Antibody variants against the TRAM domain of mouse CDK5RAP1

Target, the TRAM domain of the mitochondrial tRNA methylthiotransferase CDK5RAP1: KTSVGCSQLVLVEGFSKRSTTDLCGRNDANLKVIFPDAEVEDITNPGLKVRAQPGDYVLVKITSASSQTLKGHILC

Starting antibody Fv, numbered sequentially along each chain: VH: QVQLQQWGAGLLKPSETLSLTCAVYGGSLSNALHSWIRQPPGKGLEWIGEIDSEGYTSYNPSLKSRVTMSVDTSKNQFSLKVSSVTAADTAVYFCARMNQISMALYVWGKGTTVTVSS VL: QSVLTQPPSASGTPGQRVSISCSGSSSKIGMDHVWWYQQLPGTAPKLLIFGKGRRPSGVPDRFSGSKSGTSASLAISGLRSEDEADYYCAAIDLSLNIGVFGTGTKVTVL

Co-folded model of the target and the binder:
């Protein structure tokens, strides 16, 4: 609840077990964060896009929360 | 290529409010996060805060009580205010653009020298 | 407060390899990802290394980053006079979700 609208730092673990288009990761409180896989600018190859990979940290803007799970999206 | 241009008043008296603006060219505020960083003379870099295109902020806790950042999406600009300045706020202030996956500050403004007189 | 510690200076002659260490003072600093920035005299910092040692477009491969446990290192091989600059590591304080810069290292080319 208090996290909605804020960006949270998420360590990406991989795709969500319930969606082939959503990624799953954990915040610093070890809460699960679910967010759509998205492409963002690739700073090594301008004009191209990259996707978050397991082991990356990404910032996720939180749009909803339950007691054990946050949902959001990468700003893109 | 994305570029940042920054401006603002460079000479202040103690207790005044520092106000700086940074404009984004060749890209959109909505495609990245944006930050302010400062560097006192002869010293290292200090992160001040970051802001997204919807106006949500994260600030360095040591400065949080005096810092306000804002965005103006119609002008593709973001801004920094630091209230109640003292000589300790004398520094070069940089705006920067942060990639949201790599979280790298990959584009920087040229810096604005701010001097707070005694 | 969490601190990223770097040696204050390092030096080498042209062609040599120079390494700069970066150590976190707390387990709350995420050393899995360390950024490196170069600041030439009188200029803004420039990104050299991000992620797990990747280089942005335009950064030559003689700059490389590595990490081991609680520390990270930037190496400059084939040192050139234009590499004379200040170098800063950066990382995330995971407990506060903020960026932290290292103390900075001045590299001198002899």
């Amino acid at each position: 609840k208090t996290s909605v609208g804020c960006s949270q730092l998420v360590l990406v673990e991989g795709f969500s077990k319930r969606s082939t288009t959503d990624l799953c990761g954990r915040n610093d409180a070890n809460l699960k964060v679910i967010f759509p896989d998205a492409e963002v600018e690739d700073i090594t190859n301008p004009g191209l896009k990259v996707r978050a990979q397991p082991g990356d940290y990404v910032l996720v803007k939180i749009t909803s929360a339950s007691s054990q799970t946050l949902k959001g999206h990468i700003l893109c | 290529q994305v570029q940042l241009q920054q401006w603002g008043a460079g000479l202040l008296k103690p207790s005044e409010t520092l106000s700086l603006t940074c404009a984004v060219y060749g890209g959109s505020l909505s495609n990245a996060l944006h930050s302010w960083i400062r560097q006192p003379p002869g010293k290292g870099l200090e992160w001040i805060g970051e802001i997204d295109s919807e106006g949500y902020t994260s600030y360095n806790p040591s400065l949080k009580s005096r810092v306000t950042m804002s965005v103006d999406t119609s002008k593709n600009q973001f801004s920094l205010k630091v209230s109640s300045v003292t000589a300790a706020d004398t520094a070069v202030y940089f705006c920067a653009r942060m990639n949201q996956i790599s979280m790298a500050l990959y584009v920087w403004g040229k810096g604005t020298t701010v001097t707070v007189s005694s | 407060q969490s601190v990223l510690t770097q040696p204050p200076s390092a030096s080498g002659t042209p062609g040599q390899r120079v390494s700069i260490s970066c150590s976190g003072s707390s387990s709350k600093i995420g050393m899995d990802h360390v950024w490196w920035y170069q600041q030439l005299p009188g200029t803004a910092p420039k990104l050299l290394i991000f992620g797990k040692g990747r280089r942005p477009s335009g950064v030559p491969d003689r700059f490389s980053g590595s990490k081991s446990g609680t520390s990270a290192s930037l190496a400059i091989s084939g040192l050139r006079s234009e590499d004379e600059a200040d170098y800063y590591c950066a990382a995330i304080d995971l407990s506060l979700n903020i960026g932290v810069f290292g103390t900075g290292t001045k590299v001198t080319v002899l």

All structures and outcomes here are computed predictions rather than experimental measurements.

Mutant 1. Heavy-chain Gln100→Tyr appears to impair predicted binding. In CDR-H3, Gln100 rests against target Val40 and Ile74 and hydrogen-bonds to the backbone of target Leu59 and Leu75. The mutant cannot be placed reliably, but a rigid ring probably fits poorly where a slender amide reaches the target's backbone.

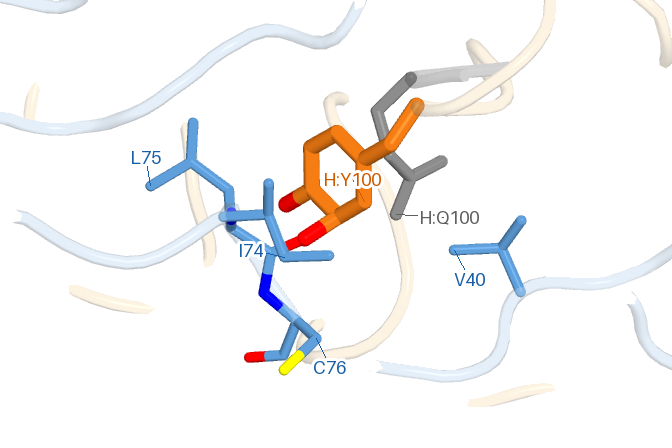
Heavy-chain Gln100→Tyr, with the old side chain gray, the new one orange, and target Val40, Ile74, Leu75 and Cys76 blue. Here and below, any dashes link polar atoms that lie close in one sampled model; the text goes by what most predictions agree on, which may be fewer bonds.

Mutant 2. As far as predicted binding goes, heavy-chain Ser30→Arg with Arg97→Tyr is detrimental. Originally, Ser30 in CDR-H1 grazes target Leu75 and Cys76, and Arg97 in CDR-H3 grazes target Glu41. The new complex is uncertain, and these marginal contacts do not explain the decline.

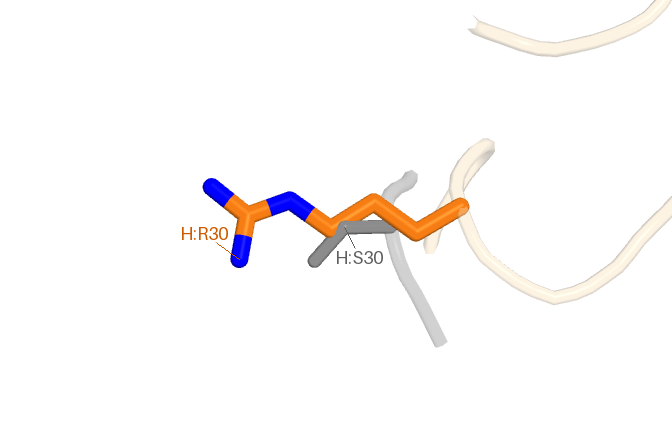
Heavy-chain Ser30→Arg, with no target residue near enough to draw.

Mutant 3. The modelled interaction suffers with heavy-chain Asn99→Ser and Tyr106→Asn. Both original CDR-H3 residues hydrogen-bond to target Glu41 and lie against target Ile43. No dependable structure emerges, although smaller side chains would plausibly leave that isoleucine less covered.

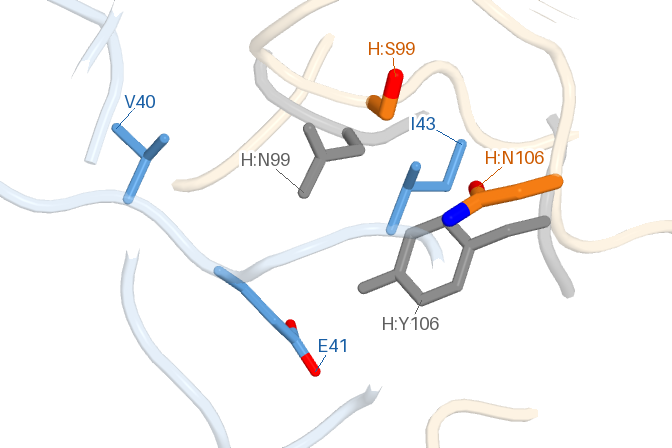
Heavy-chain Asn99→Ser and Tyr106→Asn with target Val40, Glu41 and Ile43.

Mutant 4. Heavy-chain Leu33→Asp with Ser102→Gly is predicted to impair binding. Leu33 in CDR-H1 contacts target Leu59, while Ser102 in CDR-H3 brushes target Ile43. The mutant's placement is unresolved; either a charge beside a hydrophobic surface or a more flexible loop could be responsible.

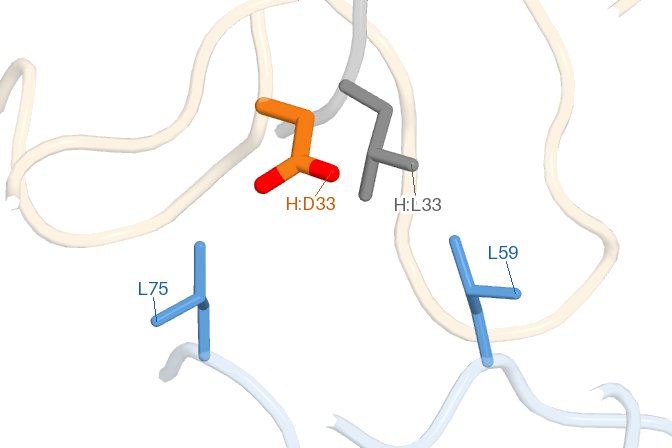
Heavy-chain Leu33→Asp with target Leu59 and Leu75.

Mutant 5. For predicted binding, heavy-chain Asn99→His with Ser102→Gln is beneficial. His99 keeps the hydrogen bond to the backbone of target Glu41 and the contact with target Ile43. Where serine hardly reaches, Gln102 hydrogen-bonds to target Asp42 and the Ile43 backbone and lies against Ile43 and Val50. Light-chain Arg54 also gains a salt bridge to target Asp42. Glutamine's reach may help, but neither replacement is tested alone. Both enter the parent sequence, the best design so far.

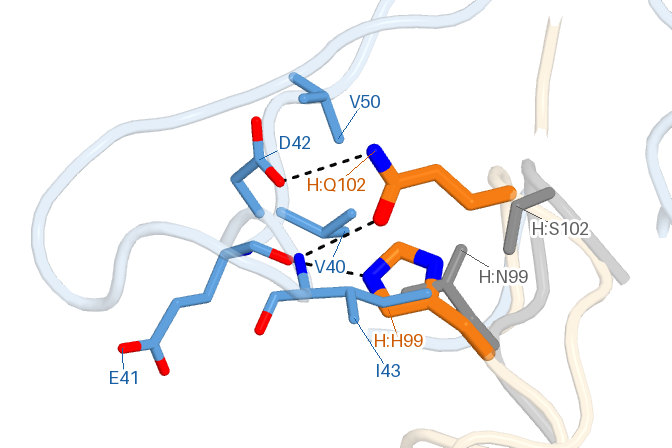
Heavy-chain Asn99→His and Ser102→Gln with target Val40, Glu41, Asp42, Ile43 and Val50.

Mutant 6. The computed interaction suffers with heavy-chain Asp52→Lys and light-chain Ile92→Met. In CDR-H2, position 52 trades a salt bridge with target Lys61 for contact with target Ser7, and heavy-chain Glu54 loses its own bridge to that lysine. Met92 in CDR-L3 touches target Leu9 as isoleucine does, so charge repulsion seems the likelier cause.

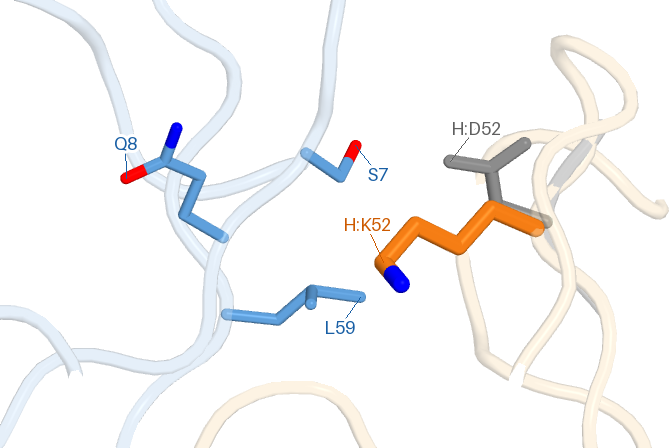
Heavy-chain Asp52→Lys with target Ser7, Gln8 and Leu59, the old binder overlaid on the new pose.

Mutant 7. Light-chain Arg54→Lys appears to have little effect on predicted binding. Arg54 in CDR-L2 forms a salt bridge with target Asp42 and a hydrogen bond with target Thr44, whereas lysine holds no lasting contact. These bonds apparently contribute little, perhaps because water competes for them. The parent sequence is unchanged.

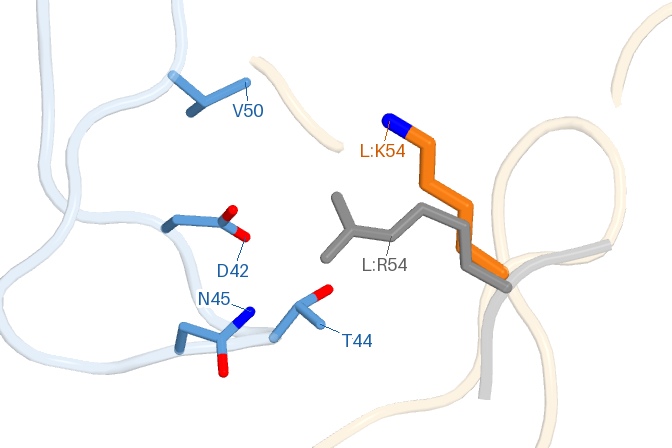
Light-chain Arg54→Lys with target Asp42, Thr44, Asn45 and Val50.

Mutant 8. As far as predicted binding goes, heavy-chain Ser53→His is highly beneficial. This CDR-H2 serine has no persistent contact, and histidine only skims target Lys61 and Leu75, which hardly explains so large a gain. The effect may be indirect: heavy-chain Gln100 regains its backbone hydrogen bond with target Leu59, and light-chain Ile92 meets target Tyr57. His53 joins the parent sequence.

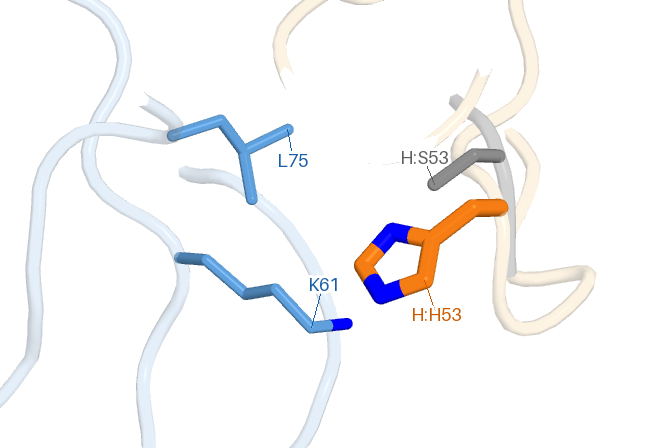
Heavy-chain Ser53→His with target Lys61 and Leu75.

Mutant 9. The predicted interaction between the target and the light-chain Leu94→Val variant suffers. Leucine in CDR-L3 leans on target Tyr57, while valine only grazes target Leu9 and Asp28. Light-chain Asn97 also loses its hydrogen bond to that aspartate. The shorter, β-branched side chain probably lacks the necessary reach.

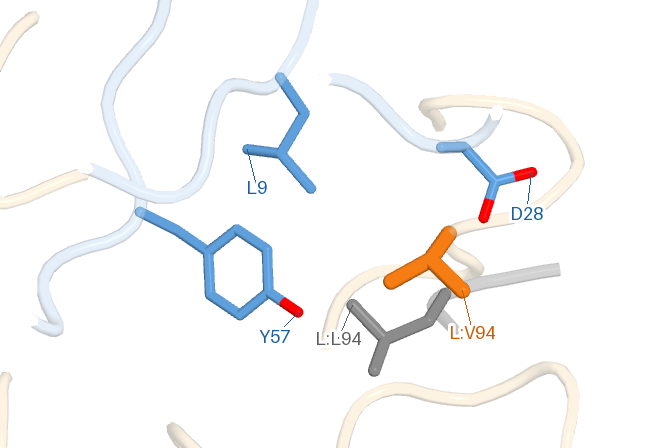
Light-chain Leu94→Val with target Leu9, Asp28 and Tyr57.

Mutant 10. Heavy-chain Asp52→Gly with light-chain Phe50→Met appears to impair modelled binding. Glycine gives up the salt bridge to target Lys61, while methionine preserves the framework phenylalanine's contacts with target Ile43 and Thr44. The backbone bond between heavy-chain Gln100 and target Leu59 also disappears. As in mutant 6, losing the aspartate is a plausible cause.

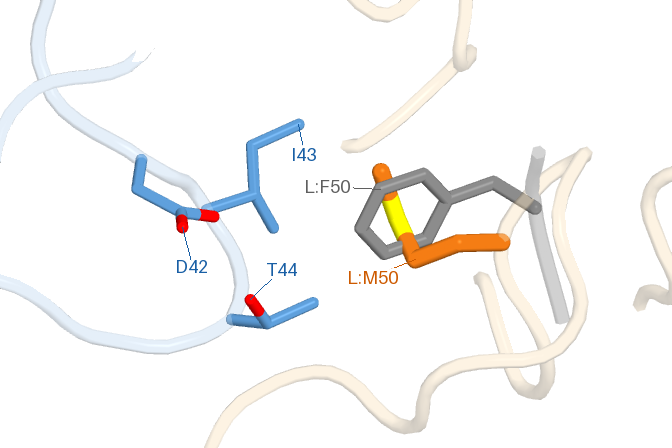
Light-chain Phe50→Met with target Asp42, Ile43 and Thr44.

Mutant 11. For predicted binding, heavy-chain His53→Asn with Tyr106→Phe is highly detrimental. Asn53 still skims target Leu75 but misses Lys61, and Phe106 keeps the ring contact with target Ile43. The contacts with target Leu59 and Tyr57 that arrived with His53 vanish. This points toward position 53, although removing the tyrosine hydroxyl may contribute.

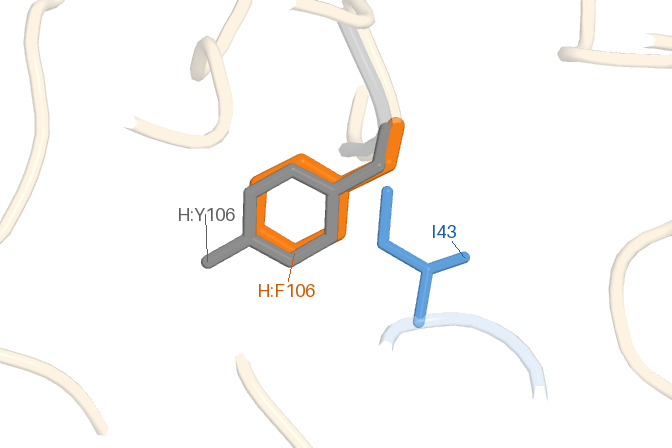
Heavy-chain Tyr106→Phe with target Ile43.

Mutant 12. The modelled interaction suffers with heavy-chain Glu54→Asp and light-chain Arg54→Lys. The aspartate retains the CDR-H2 salt bridge to target Lys61, while the new lysine loses arginine's bonds to target Asp42 and Thr44. Heavy-chain Gln100 again loses its backbone bond to target Leu59. Since the light-chain replacement is roughly neutral in mutant 7, the shorter acid may be shifting the interface to reach its partner.

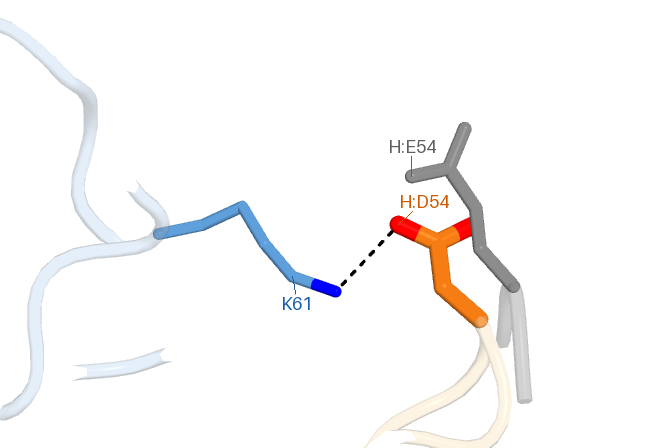
Heavy-chain Glu54→Asp with target Lys61.

Mutant 13. Heavy-chain Asp52→Ala with light-chain Phe50→Ala is predicted to impair binding severely. Ala52 only brushes target Leu59, and target Lys61 loses its bridges to heavy-chain positions 52 and 54. Ala50 leaves target Ile43 and scarcely reaches Thr44. Losing hydrophobic cover as well as charge pairing may explain why the decline exceeds that of mutant 10.

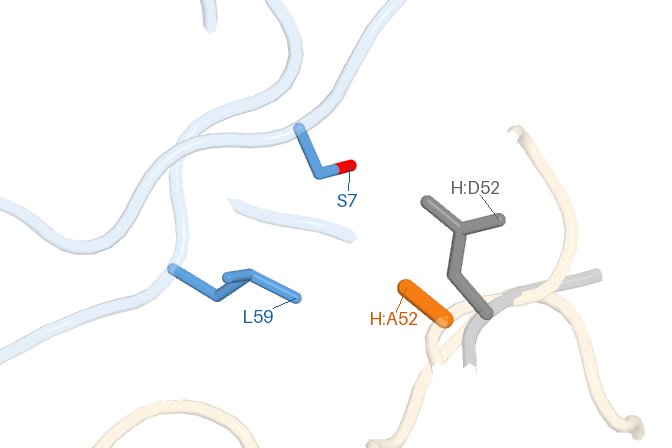
Heavy-chain Asp52→Ala with target Ser7 and Leu59, the old binder overlaid on the new pose.

Mutant 14. As far as computed binding goes, heavy-chain Met98→Phe with light-chain Arg54→Asn is highly beneficial. In CDR-H3, Phe98 settles against target Leu59, which methionine only grazes, while heavy-chain Leu33 loses that contact. Asn54 gives up arginine's bonds to target Asp42 and Thr44, and heavy-chain Glu50 gains a hydrogen bond to target Ser7. Better hydrophobic packing is a reasonable explanation, though neither replacement is isolated. Both enter the parent sequence.

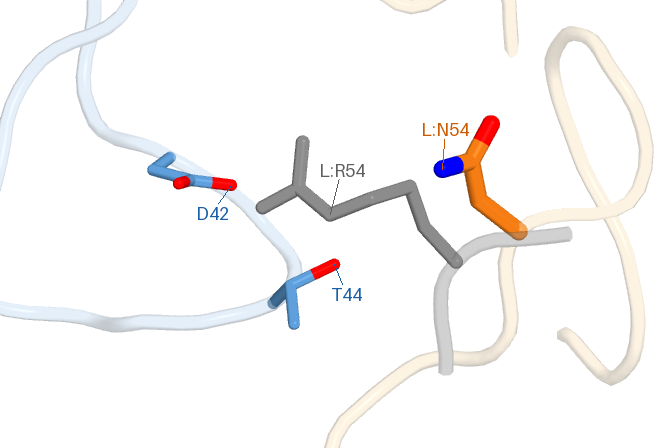
Light-chain Arg54→Asn with target Asp42 and Thr44.

Mutant 15. The predicted interaction suffers greatly with heavy-chain Ala32→Val and light-chain His33→Ile. Position 32 in CDR-H1 remains marginal to target Leu75. In CDR-L1, histidine spans target Leu9 and Tyr57, but isoleucine meets only Tyr57. Hydrogen bonds from heavy-chain Glu50 to target Ser7 and from heavy-chain Gln100 to the target His73 backbone also go. Either β-branched residue might disturb the fit of the loops.

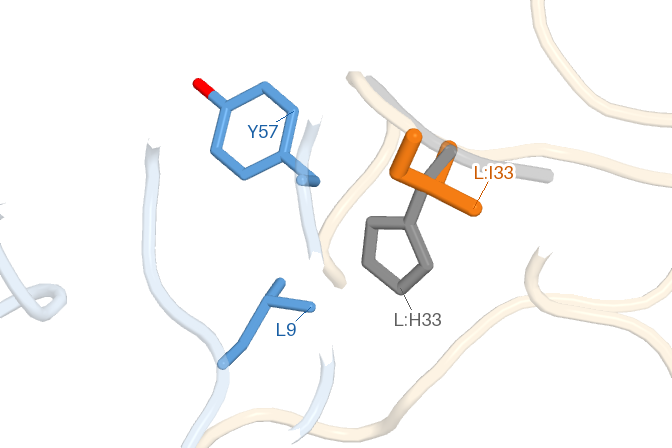
Light-chain His33→Ile with target Leu9 and Tyr57.

Mutant 16. Light-chain Phe50→Tyr with Leu94→His appears to leave predicted binding about the same. Tyr50 keeps contact with target Ile43 and adds a hydrogen bond to target Thr44. His94 keeps leucine's present contacts with target Leu9 and Asp28 and hydrogen-bonds to the latter. The new bonds may merely repay the cost of shedding water. Neither replacement is carried forward.

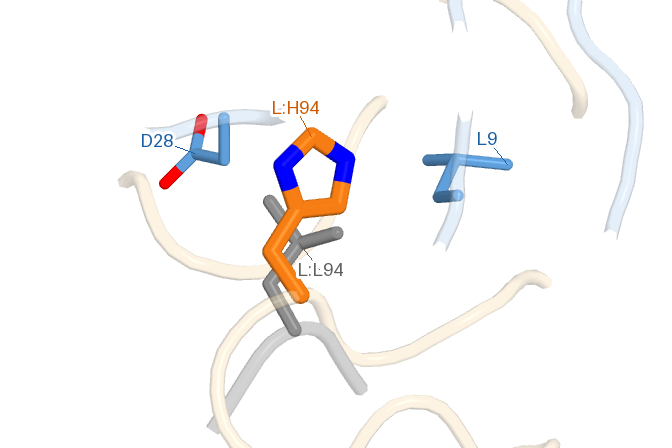
Light-chain Leu94→His with target Leu9 and Asp28.

The best design overall is mutant 14, which is predicted to bind far better than the start and has a confidently modelled interface. It carries heavy-chain Ser53→His, Met98→Phe, Asn99→His and Ser102→Gln, together with light-chain Arg54→Asn.

Final sequence: VH: QVQLQQWGAGLLKPSETLSLTCAVYGGSLSNALHSWIRQPPGKGLEWIGEIDHEGYTSYNPSLKSRVTMSVDTSKNQFSLKVSSVTAADTAVYFCARFHQIQMALYVWGKGTTVTVSS VL: QSVLTQPPSASGTPGQRVSISCSGSSSKIGMDHVWWYQQLPGTAPKLLIFGKGNRPSGVPDRFSGSKSGTSASLAISGLRSEDEADYYCAAIDLSLNIGVFGTGTKVTVL

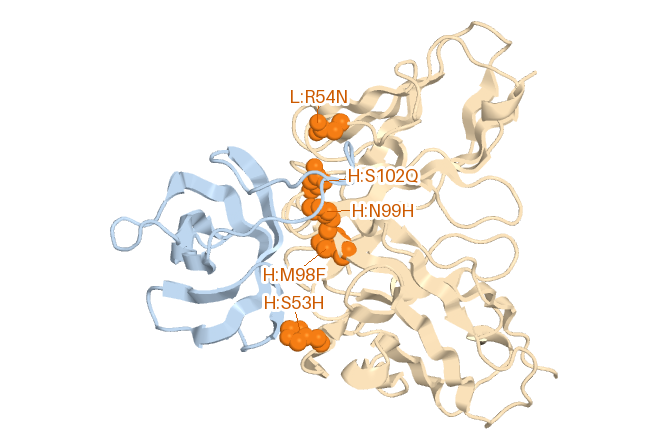
The final complex, with the target pale blue, the binder pale orange, and side chains that differ from the start as orange spheres.

The predictions favor a CDR-H3 that combines hydrophobic cover with hydrogen bonds to the target's backbone. Heavy-chain Phe98 and Met103 cover target Leu59, and heavy-chain Ile101 lies among target Val40, Val50 and Ile74. Heavy-chain His99, Gln100 and Gln102 supply polar groups that reach the backbone.

Around this core, they favor histidine at heavy-chain 53 and acids near target Lys61, specifically heavy-chain Asp52 and probably Glu54. Target Ile43 suits large neighbors, such as heavy-chain Tyr106 and an aromatic residue at light-chain 50. The surface around target Leu9 and Tyr57 suits light-chain His33 and a side chain longer than valine at light-chain 94.

The predictions disfavor tyrosine at heavy-chain 100. On the less certain evidence of paired replacements, they also disfavor removing heavy-chain Asp52, charging heavy-chain position 33, or shrinking the residues around target Ile43. Polar contacts need individual judgment: the salt bridge from light-chain Arg54 is dispensable, and added hydrogen bonds from light-chain 50 and 94 bring no clear predicted gain.